# Reading an antibody interface with a DUF3791 protein

Our starting design is an antibody Fv modelled against a largely helical surface of its target, a DUF3791 domain-containing protein from Bacillota.

Target sequence: MNKEAILIIGCMERYRFYKQLSGHEVAELFAHYKLYEYITYFYETISSMGTHCIIRDLDNYINIHTG

Starting design: VH: QVQLVQSGAEVKKPGASVKVSCKASGYFLTMFELHWVRQAPGQGLEWMGRIDPPDGTTKYAPRLQDRVTMTRDTSTSTVYMELSSLRSEDTAVYYCARDLAKISITYWGQGTTVTVSS VL: DVVMTQSPLSLPVTLGQPASISCKSSQSLLDSYGGTSLHWFQQRPGQSPRRLIYHVSNRDTGVPDRFSGSGSGTDFTLKISRVEAEDVGVYYCMQHLQLPLTFGQGTRLEIK

Co-folded model of the target and the binder:
Amino acid sequence: MNKEAILIIGCMERYRFYKQLSGHEVAELFAHYKLYEYITYFYETISSMGTHCIIRDLDNYINIHTG
Amino acid sequence: QVQLVQSGAEVKKPGASVKVSCKASGYFLTMFELHWVRQAPGQGLEWMGRIDPPDGTTKYAPRLQDRVTMTRDTSTSTVYMELSSLRSEDTAVYYCARDLAKISITYWGQGTTVTVSS
Amino acid sequence: DVVMTQSPLSLPVTLGQPASISCKSSQSLLDSYGGTSLHWFQQRPGQSPRRLIYHVSNRDTGVPDRFSGSGSGTDFTLKISRVEAEDVGVYYCMQHLQLPLTFGQGTRLEIK
């Protein structure tokens, strides 16, 4: 498993746990918003973040607070 | 497991108001949007509005925006929907429903029957 | 507002036979992420709706594989390959592309 895949799995698990999602729900959300691609593209930056920074960054990317 | 538990049935007269509650458990209320949808007897589903995280900003259906108010109490994990100036056509089952980050509705409350009769 | 139109509105079906429900939208439901924001809900008698299919064709957890969704753009279909007694209820399509969220009128499936 390459380093990008390891980071993606880690981000998904942290996001799932923090947001209290099922595995199916986090997969649905990540696929819809293209988060796999986003995390891969910004690998160097995201890999240096702690959990709260990762959650905030992903929320900002998907703009979860807009209608 | 996500649960949305709503307040009990209400009987109201025309011109009155009703306030229905929806208590969320199994997720943090401030993380995902919550909708209200109603269903008149034998009829389809009508979207009434949405309350958003994190600040509780609301969007209402244009046909109802003069009469509906949605609020939340994060300390009790509860959302409220208040509909004023009730009419007989407001008789319906009222559902709260959780969105998954504006993708789709994923969980529904059990419904609250509101009957408006003279 | 996006208008969602279902047909038929009443669907009597013999047990074990296929059923097909059409949903048409007044505009494309393709979103800016490349997904199509069309979802199907099932409402059994006396129960709340439950999500059946999301983004046209993805079955939700616990939904039997006899249910399938298809379509694109403005034309969508829900199919049940072999109707069972537990499938009795009303089926709604819904768009989540824009507010207000809008539903089809519902298709009442009954066993004849």

Every structure here is computed, and every verdict on binding is a prediction from a modelled interface rather than a measurement. Heavy- and light-chain residues carry H: and L:, target residues have no prefix, and numbering runs sequentially along each chain.

The first heavy-chain loop, CDR-H1, lies along Tyr18 to Leu21. CDR-H3 covers Glu25, Glu28, Leu29, His32 and Tyr33, while the light chain meets His24, Glu28 and His32 to Lys34. Salt bridges join H:Arg98 to Glu25 and L:Arg51 to Glu28. We compare each candidate with the parent sequence, the best design so far, which changes only when a candidate beats it.

## L:p.Tyr54Ile

Framework residue L:Tyr54 rests against His24 and Glu28. Does an isoleucine candidate retain, exceed or fall short of the parent sequence's binding?

It is predicted to fall short. Its pose is uncertain, but a branched aliphatic side chain probably cannot replace the ring's broad face.

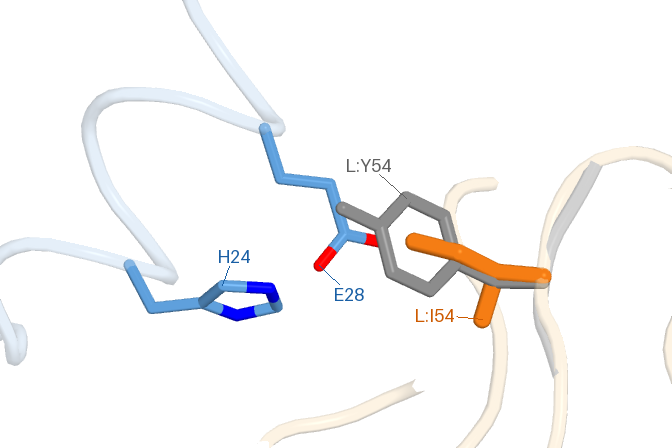
L:p.Tyr54Ile is laid onto the earlier pose, with the old side chain gray, the new one orange, and target His24 and Glu28 blue. In every panel, a dashed line is a polar contact in that particular model; the text follows the consensus of the predictions, so the two can differ.

## H:p.Pro54Asn

In CDR-H2, H:Pro54 leans on His65. Could asparagine give a tighter hold?

No, the modelled hold stays similar, and we keep proline. Asparagine finds no lasting contact, and H:Phe32 leaves Lys19, suggesting that neither lost contact is essential.

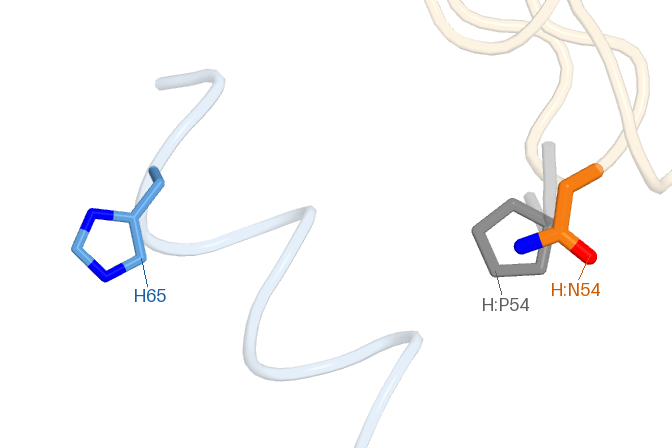
H:p.Pro54Asn is shown beside target His65.

## L:p.Asp31Thr

L:Asp31, in CDR-L1, only grazes His32. Does a threonine candidate lose affinity?

Yes, predicted affinity is lost. No reliable pose emerges, though the carboxylate may support the loop or favor the nearby histidine.

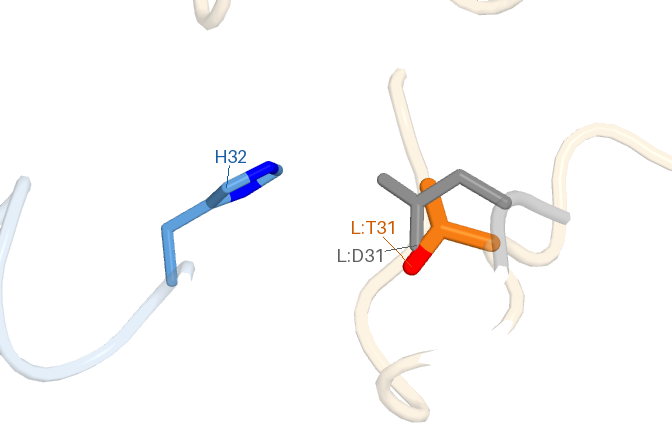
L:p.Asp31Thr is shown beside target His32.

## L:p.Asp31Leu

Now leucine replaces the same aspartate at the edge of His32. Is this a stronger binder than the parent sequence, or a weaker one?

A weaker one, by prediction, again with uncertain geometry. Both polar and hydrophobic replacements fall behind, which hints that aspartate's charge or shape matters.

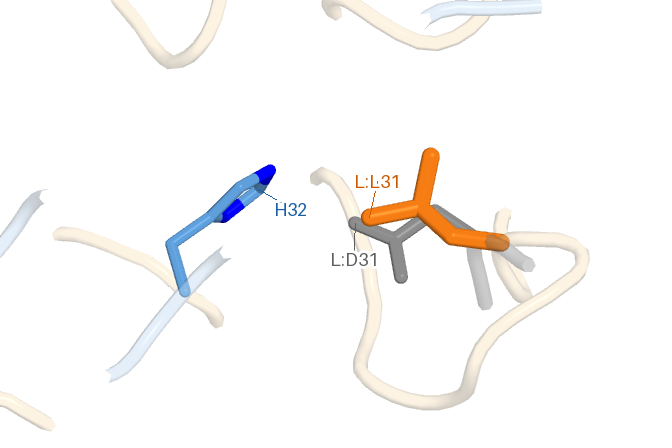
L:p.Asp31Leu appears with target His32.

## L:p.His96Tyr

L:His96, in CDR-L3, has no consistent partner on the target. Does tyrosine maintain, raise or lower binding?

It maintains computed binding, and histidine stays. Tyrosine finds no partner either, which probably explains the indifference.

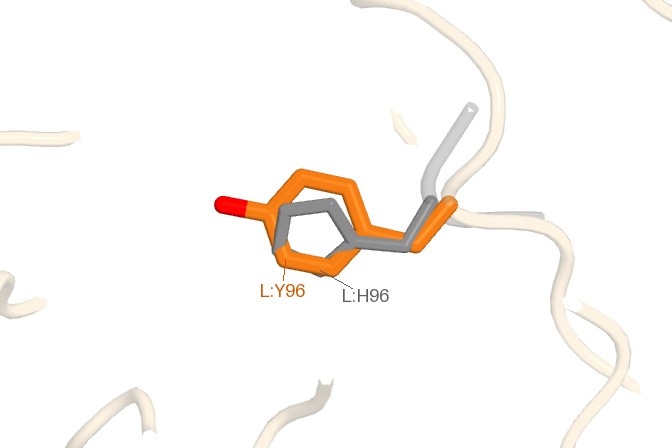
L:p.His96Tyr has no target residue near enough to draw.

## L:p.Tyr33Arg

In CDR-L1, L:Tyr33 lies against the target's own Tyr33 and makes a backbone hydrogen bond to Lys34. Could arginine tighten the hold?

No, a looser hold is expected. The candidate cannot be placed reliably, but a flexible cation plausibly makes a poor packing partner for an aromatic patch beside a lysine.

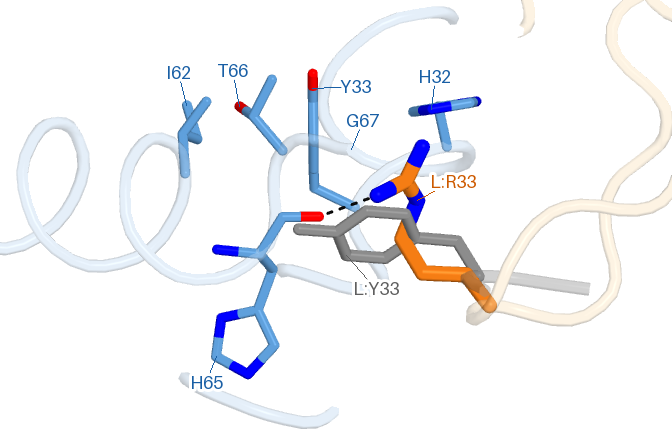
L:p.Tyr33Arg is shown among target His32, Tyr33, Ile62 and His65.

## H:p.Arg98Lys/H:p.Lys102Phe

In CDR-H3, H:Arg98 pairs with Glu25, while H:Lys102 just brushes Tyr33 and Thr66. Does changing them to lysine and phenylalanine cost affinity?

Yes, computed affinity drops, with no trustworthy pose. Lysine may bridge to Glu25 less well, or phenylalanine may fit poorly; we cannot separate the effects.

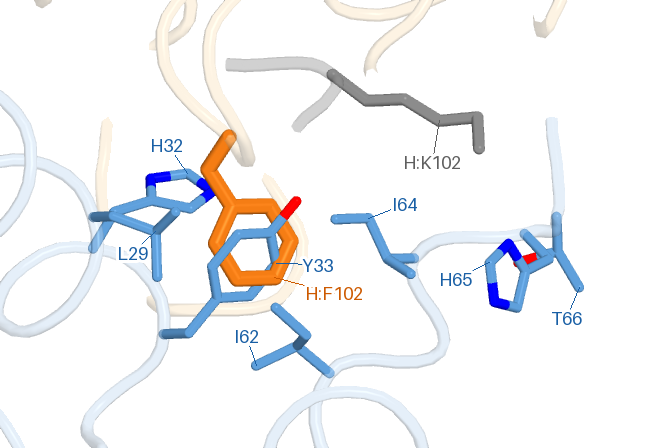
H:p.Lys102Phe is laid onto the earlier pose near target Tyr33, Ile64 and Thr66.

## L:p.Tyr33Leu

Return to L:Tyr33, with its packing against Tyr33 and backbone bond to Lys34. Does leucine make a stronger binder or a weaker one?

Neither; it is predicted to bind equivalently, so tyrosine stays. Leucine keeps both interactions and also touches His32 and His65. Set beside arginine, this suggests that hydrophobic packing matters more here than aromaticity.

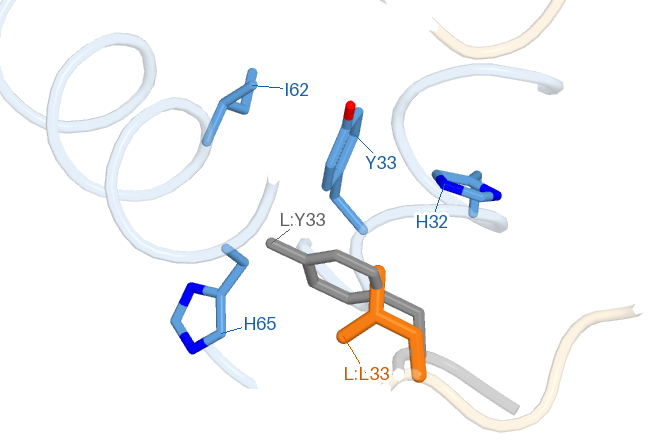
L:p.Tyr33Leu appears with target His32, Tyr33, Ile62 and His65.

## H:p.Arg98Tyr

This time H:Arg98, the salt-bridge partner of Glu25, changes alone. Does tyrosine match, exceed or fall short of it?

Predicted binding falls short, and the contacts are unresolved. Both candidates lacking this arginine fare worse, consistent with Glu25 favoring its long reach and charged guanidinium group.

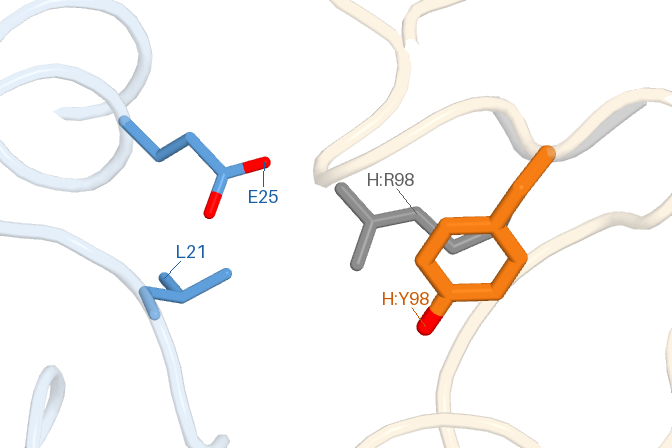
H:p.Arg98Tyr is laid onto the earlier pose beside target Leu21 and Glu25.

## H:p.Met31His/L:p.Gly35Asn

H:Met31 in CDR-H1 sits against Tyr18 and Lys19, while L:Gly35 in CDR-L1 makes no stable contact. Could histidine and asparagine, respectively, give a tighter hold?

Yes, the modelled hold is tighter, and this becomes the parent sequence. H:His31 keeps methionine's partners. L:Asn35 nestles against His32 and hydrogen-bonds to both its backbone and its side chain. An amide can donate and accept such bonds, a tempting explanation, but neither substitution is tested alone.

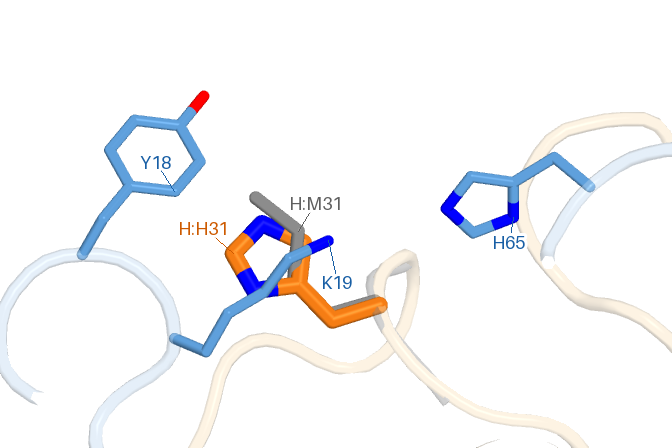
H:p.Met31His is shown with target Tyr18, Lys19 and His65.

## H:p.Asp52Tyr

H:Asp52, in CDR-H2, scarcely reaches Ile64 and His65. Does a tyrosine candidate lose affinity?

No, predicted affinity is preserved, and we keep aspartate. The ring meets Thr66 while H:Phe32 loses Lys19, perhaps an even exchange of minor contacts.

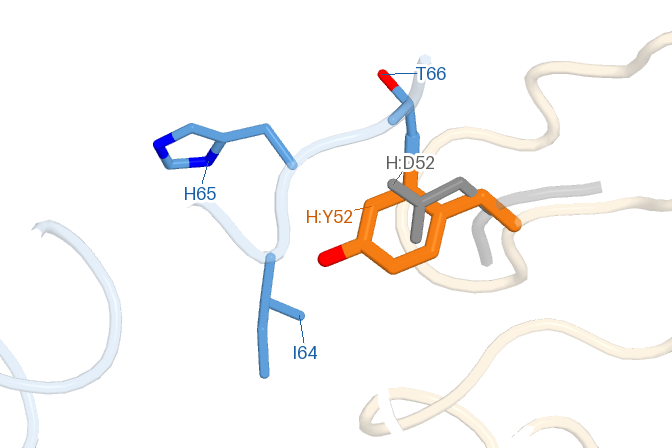
H:p.Asp52Tyr appears with target Ile64, His65 and Thr66.

## L:p.Asn35Asp

L:Asn35 holds His32 by both backbone and side chain. Is the aspartate candidate a stronger binder or a weaker one?

Neither; computed binding is equivalent, and asparagine stays. Aspartate keeps the packing and side-chain bond but, lacking a donor, drops the backbone bond. L:Tyr33 gains contact with His32, while L:His55 loses its hydrogen bond there. Either compact polar group seems to serve.

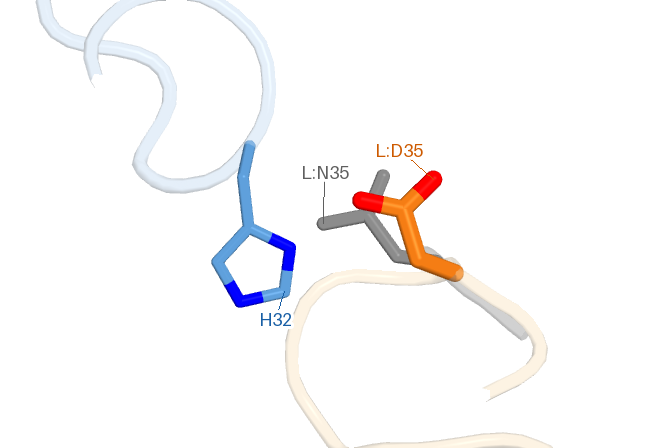
L:p.Asn35Asp is shown beside target His32.

## H:p.Leu100Phe

In the current parent sequence, H:Leu100 of CDR-H3 lies against Glu25 and Glu28. Does phenylalanine retain, improve or reduce binding?

It reduces predicted binding, even though the ring keeps both partners and adds Leu21 and Leu29. The contacts alone do not explain this; the extra bulk may strain the fit.

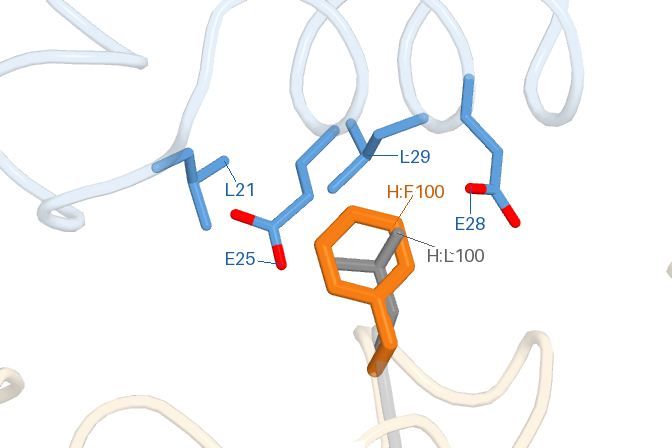
H:p.Leu100Phe is shown among target Leu21, Glu25, Glu28 and Leu29.

## L:p.Asn35His

Consider again L:Asn35, hydrogen-bonded to His32. Could histidine grip the target more tightly?

No, the predicted hold is far looser, and no dependable pose is found. A bulkier ring may fail to fit where asparagine and aspartate both bond comfortably.

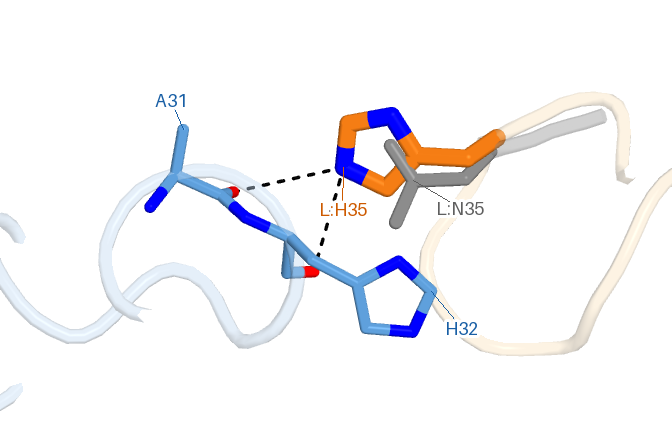
L:p.Asn35His appears with target Ala31 and His32.

## H:p.Phe28Thr

H:Phe28, in CDR-H1, rests on Gln20 in a target loop. Does a threonine candidate lose affinity?

No, it gains predicted affinity and becomes the parent sequence. H:Thr28 makes both backbone and side-chain hydrogen bonds with Gln20. A small hydroxyl-bearing residue probably suits this polar amide better than a hydrophobic ring does.

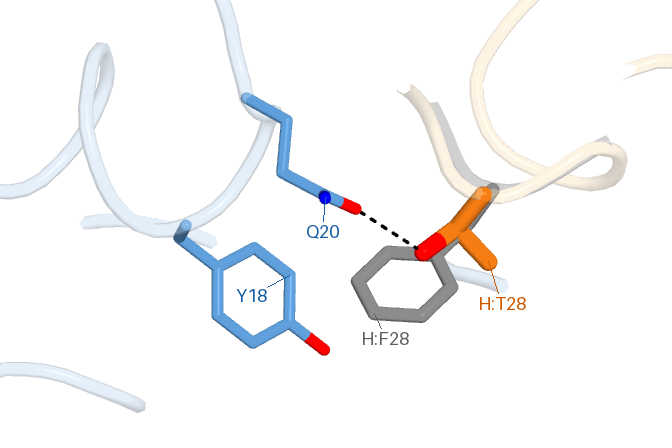
H:p.Phe28Thr is shown with target Tyr18 and Gln20.

## H:p.Leu100Tyr

H:Leu100 still sits against Glu25 and Glu28. Does tyrosine make a stronger binder or a weaker one?

A weaker one is predicted. Tyrosine leaves both glutamates, hydrogen-bonds to Tyr15 and touches Tyr15, Lys19, Leu21 and Leu29. Meanwhile H:Ile103 picks up the glutamates, H:Ala101 shifts its packing from Leu29 to Tyr33, and H:Phe32 loses Lys19. As with phenylalanine, the ring may be too large to settle in without cost.

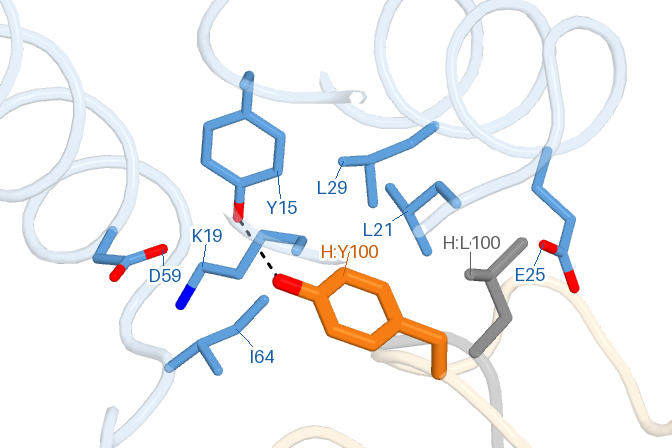
H:p.Leu100Tyr is shown among target Tyr15, Lys19, Leu21, Glu25 and Leu29.

## L:p.His55Ala

In CDR-L2, L:His55 touches His32 and hydrogen-bonds to it. Does an alanine candidate retain, exceed or fall short of the parent sequence's binding?

It is predicted to exceed it, and we carry it forward. Alanine has no persistent contact, but L:Asp31 now hydrogen-bonds to His32. Removing the imidazole may free His32 to engage a better partner.

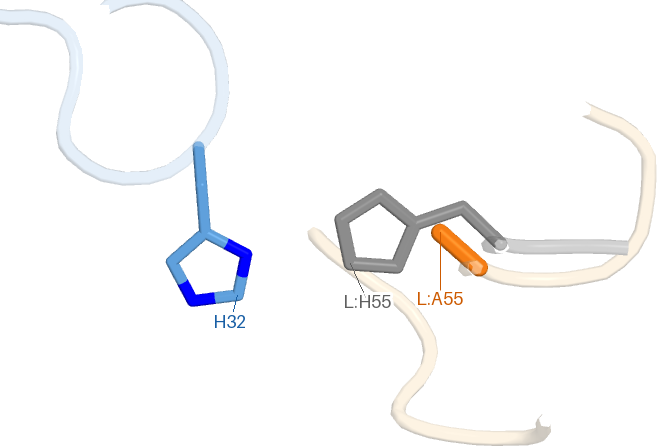
L:p.His55Ala appears beside target His32.

## H:p.Phe32Asp/L:p.Tyr54Gln

H:Phe32 in CDR-H1 covers Lys19 and Leu21, and framework L:Tyr54 covers His24 and Glu28. Does replacing them with aspartate and glutamine cost affinity?

Yes, the predicted loss is large. H:Asp32 merely skims Leu21, and L:Gln54 keeps only Glu28. Lost aromatic packing is the likely cause, though we cannot apportion it between the substitutions.

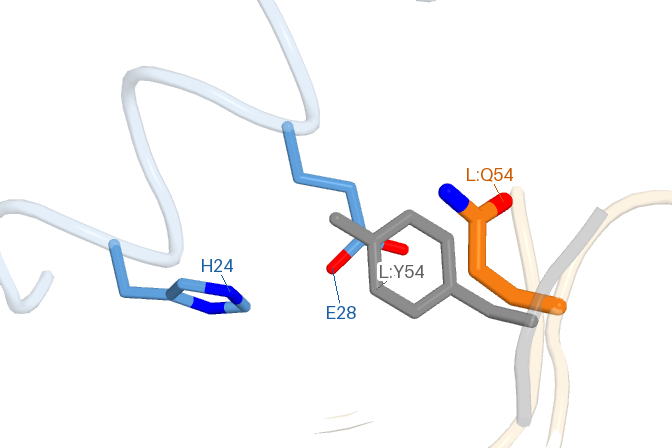
L:p.Tyr54Gln is shown with target His24 and Glu28.

## What does this target want from a binder?

The best design carries H:p.Phe28Thr/H:p.Met31His/L:p.Gly35Asn/L:p.His55Ala. Its interface is modelled with confidence, and it is predicted to bind far better than the start.

Final design: VH: QVQLVQSGAEVKKPGASVKVSCKASGYTLTHFELHWVRQAPGQGLEWMGRIDPPDGTTKYAPRLQDRVTMTRDTSTSTVYMELSSLRSEDTAVYYCARDLAKISITYWGQGTTVTVSS VL: DVVMTQSPLSLPVTLGQPASISCKSSQSLLDSYGNTSLHWFQQRPGQSPRRLIYAVSNRDTGVPDRFSGSGSGTDFTLKISRVEAEDVGVYYCMQHLQLPLTFGQGTRLEIK

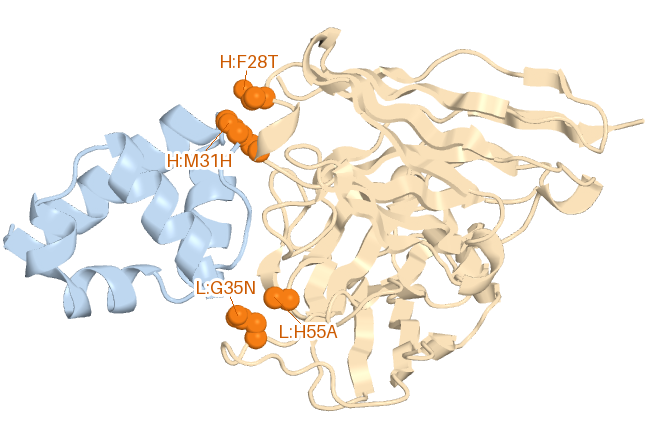
The whole final complex shows the target in pale blue, the binder in pale orange, and side chains that differ from the start as orange spheres.

The predictions favor compact polar partners for Gln20 and His32. That means threonine at H:28, aspartate at L:31, and asparagine or aspartate at L:35, with a small alanine nearby at L:55. Histidine at H:31 fits against Tyr18, Lys19 and Gly67, though its separate contribution is unknown.

Along the helix, they favor arginine at H:98 for Glu25 and leucine at H:100. L:Arg51 pairs with Glu28, and H:Ala101 and H:Ile103 cover Leu29, although these three go untested. Around them, the models prefer tyrosine at L:54, tyrosine or leucine at L:33, and probably phenylalanine at H:32.

They disfavor aromatic bulk at H:100, histidine at L:35, arginine at L:33, and giving up H:Arg98, L:Asp31 or L:Tyr54. On this surface, a side chain's size and chemistry are a better guide to predicted binding than how much of the target it touches.